Mutations in an antibody Fv directed at Aquisphaera HPr

The target was the phosphocarrier protein HPr from Aquisphaera, possibly one domain of the full protein. Its site combined parts of two helices with neighbouring strands and loops, and the binder was an antibody Fv. All structures and binding effects described here came from computation rather than measurement.

Target sequence: METRVDADAECPAPVARREVTIVNAYGLHMRPSTRFVKLAGTFRSDVWVDFRGARANGKSLLEMTCLGAEHGTSLEIEAKGPDAEQAVAALAELVAAGFHMDDENS

Starting Fv: VH: EVQLVESGPGLVQPSQSLSITCTVSGFSLDFYQIHWVRQSPGKGLEWLGVIYPLGPIYYNAAFISRLSITKDNSKSQVFFKMNSLQPNDTAVYYCDRGLNLQYNDDYWGQGTLVTVSA VL: DVLMTQSPLSLPVSLGDQASISCRSSQTSRDSDGYTYIEWYLQKPGQSPKLLIYKFSNHGYGVPDRFSGSGSGTDFTLKISRVEAEDLGVYYCFQVVHNPYTFGGGTKLEIK

Predicted complex (target, then binder):
């Protein structure tokens, strides 16, 4: 079933936020960070990730990898822009899926 | 190489339905949104809608009653269906991957001309 | 719907001239943080549109420095400092804030 949204946005740039938990065994290392950054880049919205007081540009591989977030810890994803809700939803799903790092869960 | 290719019927009779398939290669629909845009002499470029990686779809309100966008990620295909075509729906129909801010690029298909006969 | 009004509709130039293309939106596309979601596209003859400018002033990939975008409020301008033959075609502005996203009517840049 396809979700239909007919939103007439009256405000400039919406902001969306979502907290997610890292579920892959080795956390936010180079490969998961690459996947996150690639997906984030497909959205017009700016994306940030907050972890334990540190804030990373969600479209920067270096900044994302430097967060060092580990298995079982939580991130807050924030997006601002015309597709912010869709960006946050897609990125949260990626994190919840363990960044599709199936070899880390076996 | 990134490519998008629209495949449509060319000629459509009035009040019939239009189906266009956008076949993509060089990237995954798991990561990229796909927009639909048409171009006609009378109305220029018109944005028609978007399908996002997780499947949410947003339509131009003027078309929402007769337009359906779906996809099959495993086939690398996005499907555009529009009902009740009239002659003023004659246009070149494009699928496009949208702006990617990682690389500041965009990719469009070559477009497919759809003519609705009088 | 946000109406994007471009002028001029046709802009004849000589190679090497400066060109200036205007786009006016019927509603602001700027938020309280100063972000402005206006894009510019070039469609060369026989081709699909291609991104030139995003967020009103940032260059798309491979776009030469002779292109510059500027503007404020509802008024936006694309400038070409020295027109080259590869710049000919139709220029469109595009707002990406209010659904439906809308294009301007186009400005044809051509050699006089």
């Amino acid at each position: 079933m396809e979700t239909r949204v007919d939103a007439d946005a009256e405000c400039p740039a919406p902001v969306a936020r979502r907290e997610v938990t890292i579920v892959n065994a080795y956390g936010l290392h180079m490969r998961p960070s690459t996947r996150f950054v690639k997906l984030a880049g497909t959205f017009r919205s700016d994306v940030w990730v907050d972890f334990r007081g540190a804030r990373a540009n969600g479209k920067s591989l270096l900044e994302m990898t430097c967060l060092g977030a580990e298995h079982g810890t939580s991130l807050e994803i924030e997006a601002k822009g015309p597709d912010a809700e869709q960006a946050v939803a897609a990125l949260a799903e990626l994190v919840a899926a363990g960044f599709h790092m199936d070899d880390e869960n076996s | 190489e990134v490519q998008l290719v629209e495949s449509g019927p060319g000629l459509v009779q009035p009040s019939q339905s239009l189906s266009i398939t956008c076949t993509v290669s060089g990237f995954s629909l798991d990561f990229y949104q796909i927009h639909w845009v048409r171009q006609s002499p009378g109305k220029g470029l018109e944005w028609l809608g978007v399908i996002y990686p997780l499947g949410p779809i947003y339509y131009n309100a003027a078309f929402i009653s007769r337009l359906s966008i779906t996809k099959d990620n495993s086939k690398s295909q996005v499907f555009f269906k529009m009902n009740s075509l009239q002659p003023n729906d004659t246009a070149v129909y494009y699928c496009d991957r949208g702006l990617n801010l990682q690389y500041n690029d965009d990719y469009w298909g070559q477009g497919t001309l759809v003519t609705v006969s009088a | 719907d946000v109406l994007m009004t471009q002028s001029p509709l046709s802009l004849p130039v000589s190679l090497g001239d400066q060109a200036s293309i205007s786009c006016r939106s019927s509603q602001t596309s700027r938020d309280s943080d100063g972000y402005t979601y206006i894009e510019w596209y070039l469609q060369k003859p026989g081709q699909s549109p291609k991104l030139l400018i995003y967020k009103f002033s940032n260059h798309g990939y491979g776009v030469p420095d002779r292109f510059s975008g500027s503007g404020s409020g509802t008024d936006f301008t694309l400038k070409i400092s020295r027109v080259e033959a590869e710049d000919l075609g139709v220029y469109y502005c595009f707002q990406v804030v209010h659904n439906p996203y809308t294009f301007g009517g186009g400005t044809k840049l051509e050699i006089k």

Numbering is sequential along each chain. Binder residues carry a VH or VL label, and unlabelled residues belong to the target. In the starting model, the VH loops lay against the L39–R44 stretch and the helix bearing Q86, while VL formed salt bridges with R44, D46 and K80. Each design was made from the best one so far, the incumbent.

Design 1, bearing VH Q102L, was predicted to engage the target more tightly than the starting Fv. This CDR-H3 glutamine had only grazed V37, G41 and K59, whereas leucine packed against V37 and K38. A nonpolar side chain probably suited the valine and the hydrocarbon stem of the lysine. Design 1 became the incumbent.

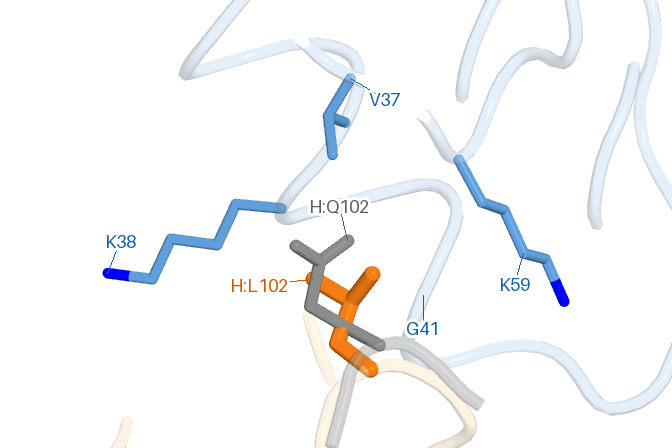
VH Q102L beside V37, K38, G41 and K59, with the old side chain gray, the new one orange and target residues blue. The close-ups each come from a single predicted structure, whose polar contacts are dashed; the text follows the consensus of the predictions, so the two can differ.

Design 2 introduced VH Y52L, VH L101V and VL G34A, and predicted binding declined. In CDR-H2, VH Y52 had packed against F43, D83 and Q86, and leucine lost D83. VH V101 kept the backbone hydrogen bond to G41 but packed against G41 and K59 instead of R44. VL position 34 made no steady contact in either form. The pose shifted, costing VH F31 its backbone bond to T42 and VH P53 its contact with F43. The individual effects could not be separated.

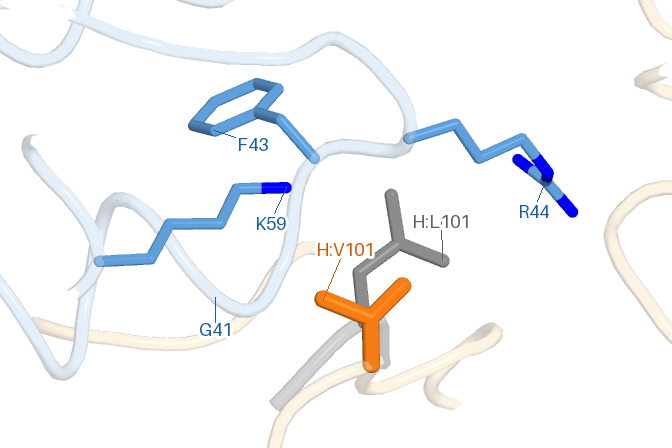
VH L101V with G41, F43, R44 and K59.

With VH F31Y, VH L101Y and VL V96L in place, design 3 was expected to bind about as well as the incumbent. VH Y31 added packing against K38, VH Y101 added G41 and F43, and VL L96 still met R44 and P82. R44 gained a hydrogen bond from VH H35 but lost its packing with VH L99. The larger side chains were accommodated without net benefit and were not kept.

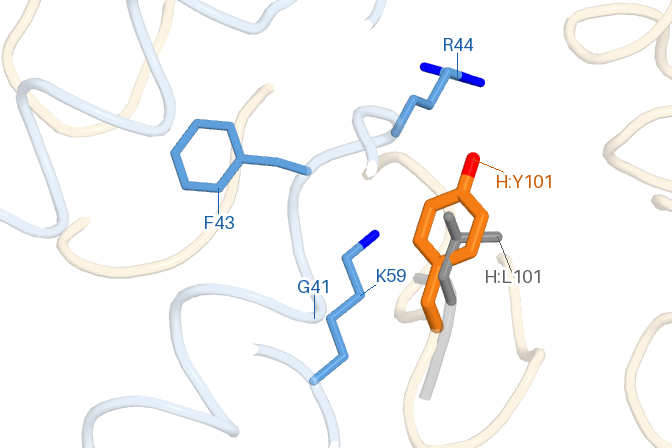
VH L101Y with G41, F43, R44 and K59.

Design 4, carrying VL D33W and VL V96R, was predicted to bind far less tightly than the incumbent, and no reliable complex was obtained. VL D33 had formed a salt bridge with K80, and VL V96 had packed against R44 and P82. Tryptophan may have been too bulky, or the new arginine may have been repelled by R44.

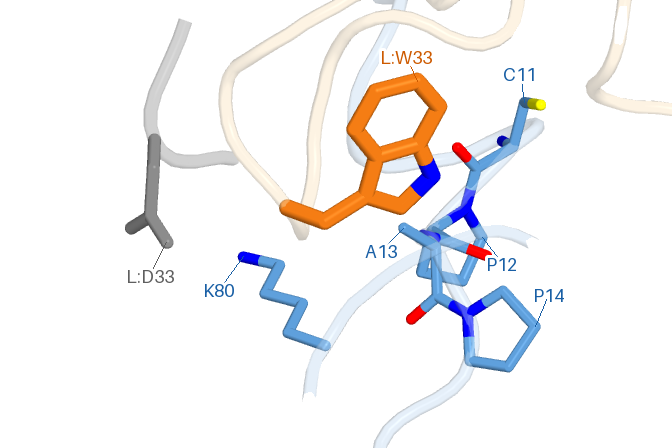
VL D33W overlaid on the earlier pose, near C11, P12, A13, P14 and K80.

Design 5 combined VH F31L, VH L99D and VL S29L. Computed binding fell sharply, leaving the Fv without a dependable placement. VH F31 had contacted L39 and T42, VH L99 had packed against R44, and VL S29 had only brushed C11. Although aspartate can pair with arginine, it may have been a poor substitute for nonpolar packing in an enclosed position.

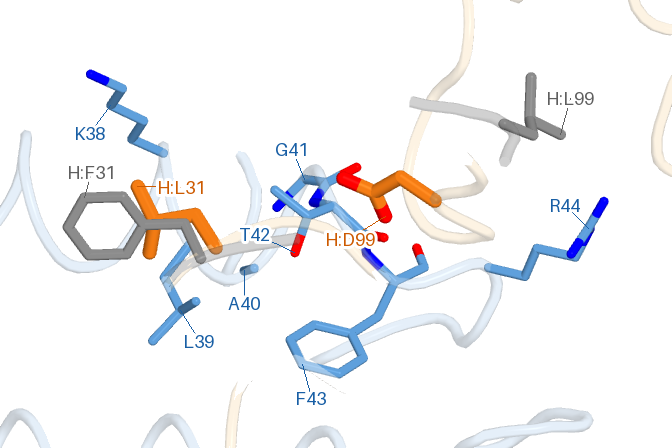
VH F31L and VH L99D overlaid on the earlier pose, beside target residues K38 to R44.

With VH Y52V and VL V97T, design 6 engaged the target far worse than the incumbent in the prediction. VH V52 retained F43 but reached neither D83 nor Q86, while VL position 97 remained marginal to P82. The pose shifted with the same losses at T42 and F43 as in design 2, suggesting that the tyrosine helped to seat the VH loops.

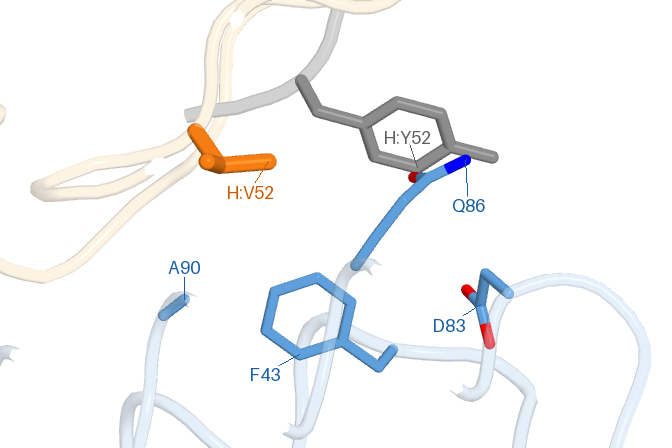
VH Y52V with F43, D83, Q86 and A90.

Design 7, bearing VH F31A, VH L54Y and VL T28A, was predicted to bind less tightly than the incumbent. VH L54 had lain against A89, A90 and E93, but tyrosine met only E93, perhaps because its ring fitted poorly over the alanines. VH A31 scarcely reached L39 and T42, and VL A28 lost a faint contact with C11. The pose also moved, separating VH P53 from F43.

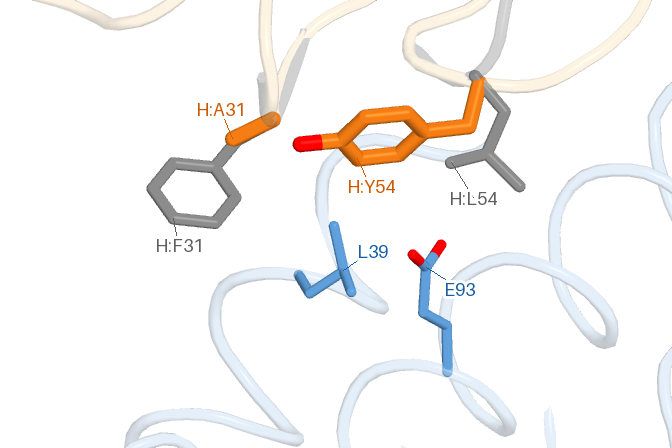
VH L54Y and VH F31A with E93 and L39, the earlier binder overlaid on the new pose.

Design 8 introduced VH Y52W, VH N100T and VL S32P, and the computed outcome was a large decline, with no trustworthy pose. VH N100 had only skimmed G41 and T42, and VL S32 had no steady contact. Tryptophan may have crowded the space beside F43, D83 and Q86, although the other mutations could have altered loop shape.

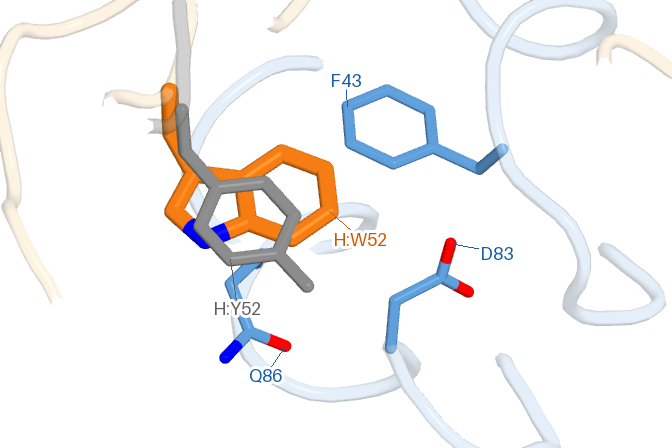
VH Y52W with F43, D83 and Q86.

With VH L102Q and VL E39D in place, design 9 was expected to bind far worse than the incumbent, and its placement was uncertain. The first mutation removed the leucine that packed against V37 and K38, restoring the starting residue. The design therefore differed from the starting Fv only by VL E39D. Aspartate kept the charge but may have been too short for the salt bridge with R44.

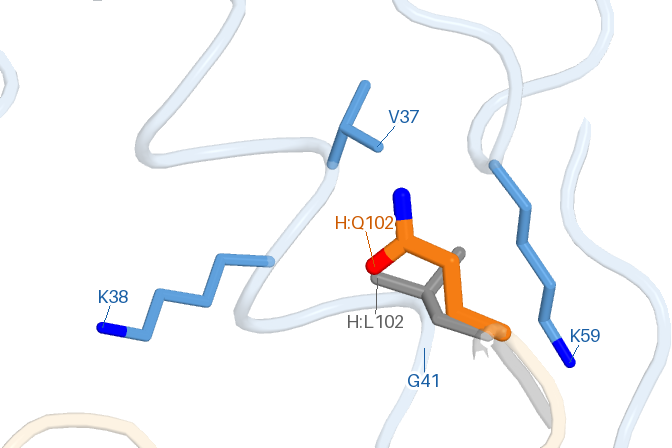
VH L102Q with V37, K38, G41 and K59.

Design 10 carried VH Y52T alone and was predicted to bind much less tightly, yielding no credible complex. This isolated the importance of VH Y52. A short polar side chain presumably could not replace a ring spanning F43, D83 and Q86.

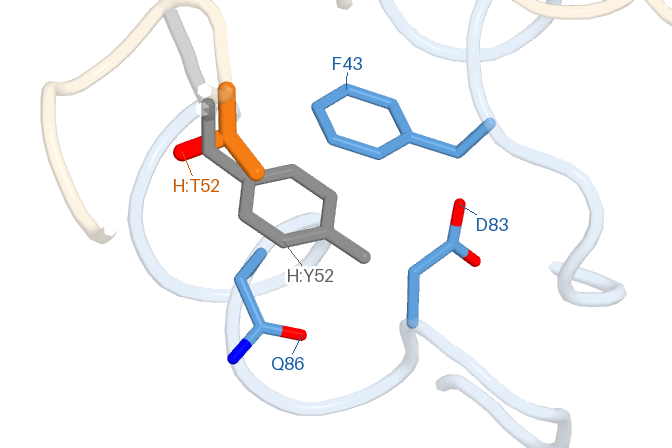
VH Y52T overlaid on the earlier pose, with F43, D83 and Q86.

Design 11 paired VH L54K with VH N100T. Predicted binding dropped steeply, and the pose could not be established. Lysine might have paired with E93, but it replaced a leucine well matched to the nonpolar A89 and A90. VH N100T, at the fringe of G41 and T42, was shared with design 8 and could also have contributed.

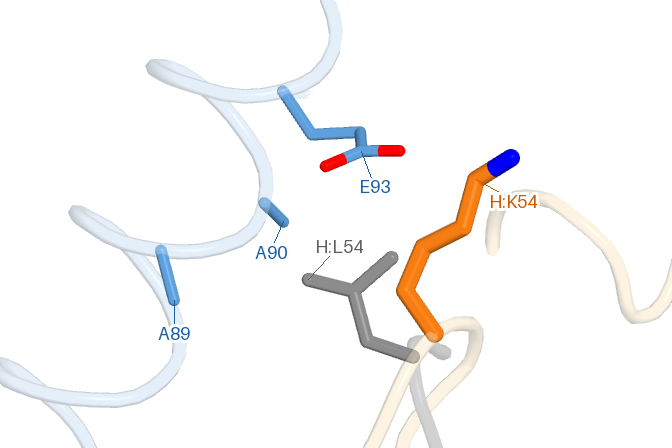
VH L54K overlaid on the earlier pose, with A89, A90 and E93.

With VH L99Y, VH L101T and VL D33N, design 12 was predicted to engage the target better than the incumbent. VH T101 gave up packing against R44, kept the backbone bond to G41, and added hydrogen bonds to the G41 backbone and K59. VH Y99 still packed against R44, and VL N33 replaced the K80 salt bridge with simple packing. As the pose shifted, VH H35 bonded to R44 and VH N100 packed against G41. The threonine hydroxyl was a plausible, though not isolated, source of the gain. All three mutations were carried forward.

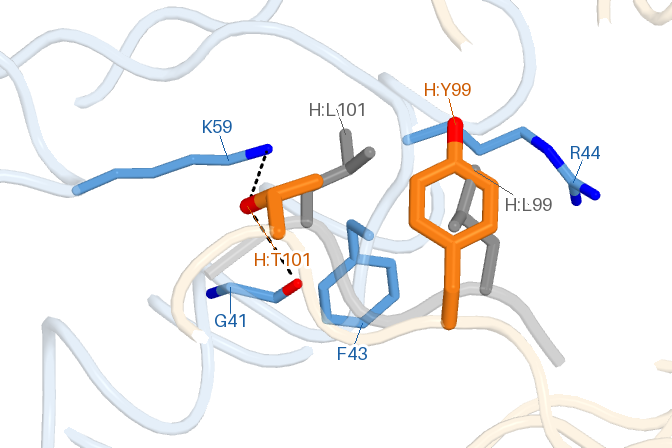
VH L101T and VH L99Y with G41, F43, R44 and K59.

Design 13, bearing VH Y99I and VL R30K, was computed to bind more tightly than the incumbent and replaced it. Isoleucine preserved the packing against R44. VL R30 had formed a salt bridge with E10, whereas lysine only grazed A9, E10 and C11. The pose shifted, and VH L102 took over packing against G41 from VH N100. These contacts did not clearly explain the gain.

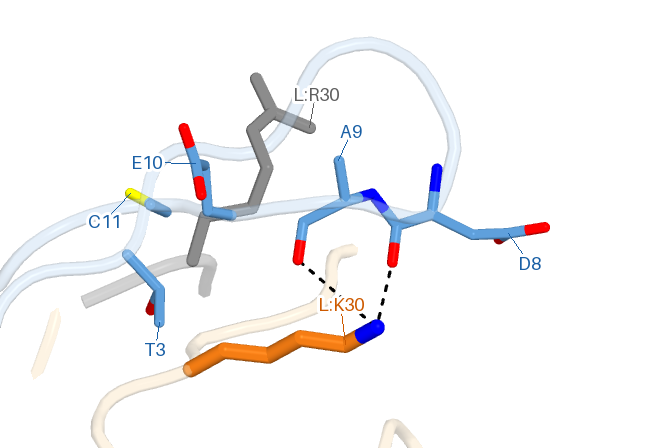
VL R30K with T3, D8, A9, E10 and C11, the earlier binder overlaid on the new pose.

Design 14 introduced VH F31D, VH P56Q and VL V97L, and predicted binding improved. VH D31 lost the packing against L39 but kept the backbone bond to T42, so a ring was not required there. VH Q56 came into light contact with Q86 and A89. VL L97 reached A13, where valine had made no steady contact, and this nonpolar pairing may have helped. Design 14 became the incumbent.

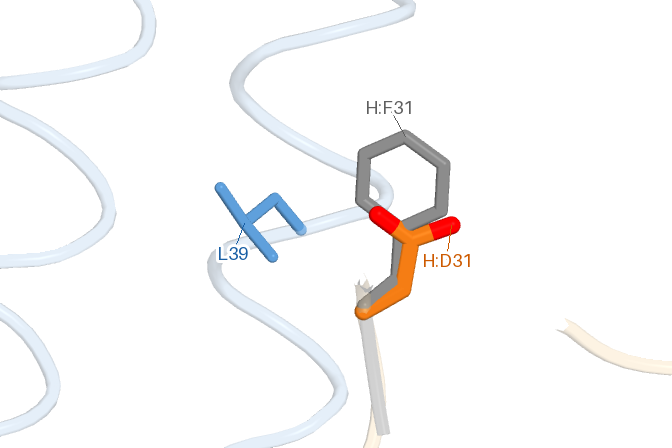
VH F31D beside L39.

With VH Y52V alone, design 15 was expected to bind worse than the incumbent. Tyrosine had packed against D83 and Q86 in this background, and valine retained only Q86. The shorter reach again appeared to be the cost.

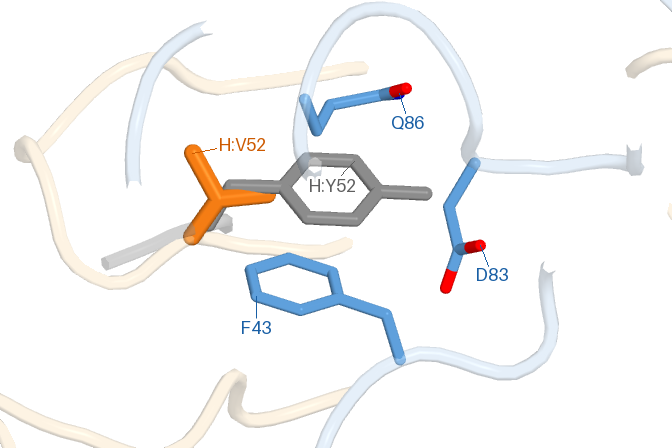
VH Y52V with F43, D83 and Q86.

Design 16, carrying VH L54F and VL Y35S, was predicted to bind less tightly than the incumbent. Like tyrosine before it, VH F54 packed against E93 rather than A89 and A90. VL position 35 remained marginal to D46. The pattern suggested that the alanine patch preferred leucine to a ring.

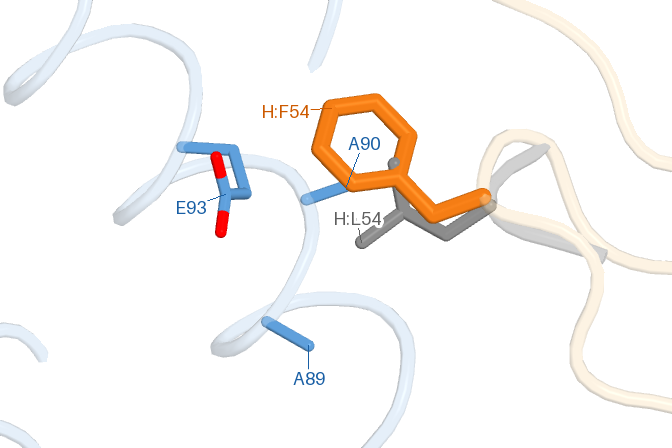
VH L54F with A89, A90 and E93.

Design 17 combined VH Y52G with VL Y101W, and computed binding declined. Glycine lost D83 and Q86, and the nearby hydrogen bond from VH Y58 to Q86 disappeared. VL W101 packed against R44 and P82, where tyrosine had only brushed P82, and VH Q33 gained packing against F43. These additions apparently did not offset the missing ring.

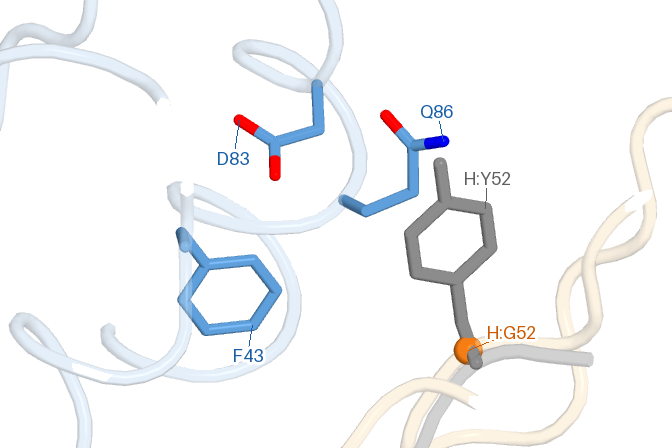
VH Y52G with F43, D83 and Q86.

With VH N100R, VH T101V and VL Y37F, design 18 engaged the target worse than the incumbent in the prediction. Valine resembles threonine in shape but lacks its hydroxyl, and VH V101 kept only the backbone bond to G41. VH L102 also lost its packing against G41 and K59. VH R100 barely reached G41, while VL F37 kept G81 and P82 and exchanged A13 for R44. The decline was consistent with a role for the threonine hydroxyl, without isolating it.

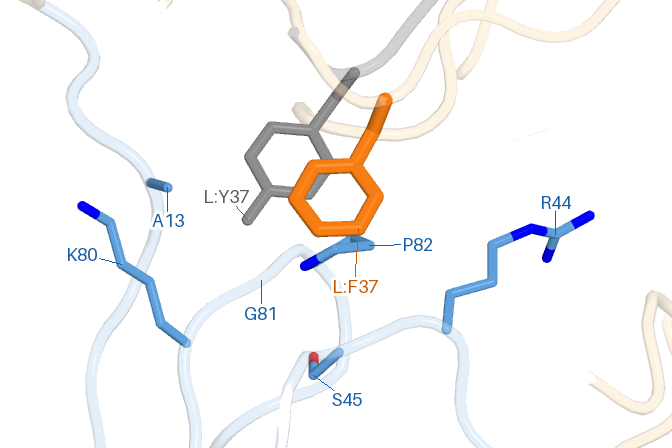
VL Y37F with A13, R44, S45, K80, G81 and P82.

Design 14 was the best overall, with a confidently modelled interface and far better predicted binding than the starting Fv. It carried VH F31D, P56Q, L99I, L101T and Q102L, together with VL R30K, D33N and V97L.

Final Fv: VH: EVQLVESGPGLVQPSQSLSITCTVSGFSLDDYQIHWVRQSPGKGLEWLGVIYPLGQIYYNAAFISRLSITKDNSKSQVFFKMNSLQPNDTAVYYCDRGINTLYNDDYWGQGTLVTVSA VL: DVLMTQSPLSLPVSLGDQASISCRSSQTSKDSNGYTYIEWYLQKPGQSPKLLIYKFSNHGYGVPDRFSGSGSGTDFTLKISRVEAEDLGVYYCFQVLHNPYTFGGGTKLEIK

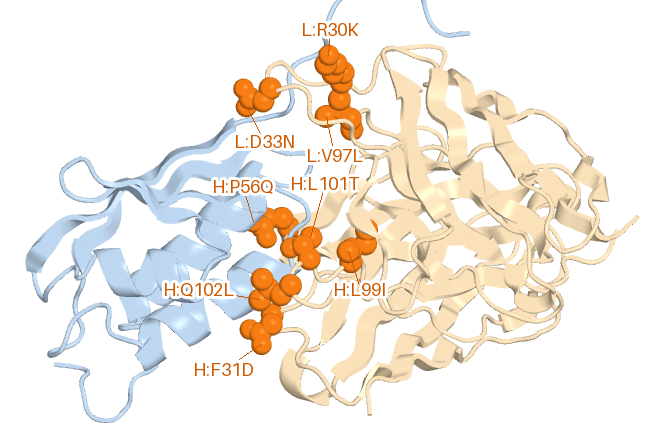
The final complex, with the target pale blue, the binder pale orange and side chains that differ from the start as orange spheres.

The predictions favored tyrosine at VH 52 against D83 and Q86, supported by the hydrogen bond from VH Y58, and leucine at VH 54 over A89 and A90. Along the V37–R44 stretch, they favored leucine at VH 102, threonine at VH 101 bonding to G41 and K59, and an uncharged packing residue such as isoleucine at VH 99. R44 also paired with VL E39 and packed against VL V96, while VL L97 reached A13. The salt bridges from VL 30 and VL 33 and the ring at VH 31 appeared dispensable. The predictions argued most directly against shrinking VH Y52. On evidence from combined mutations, they also disfavored tryptophan at that position, a ring or lysine at VH 54, a shorter acid at VL 39, and new charges at VH 99 or VL 96.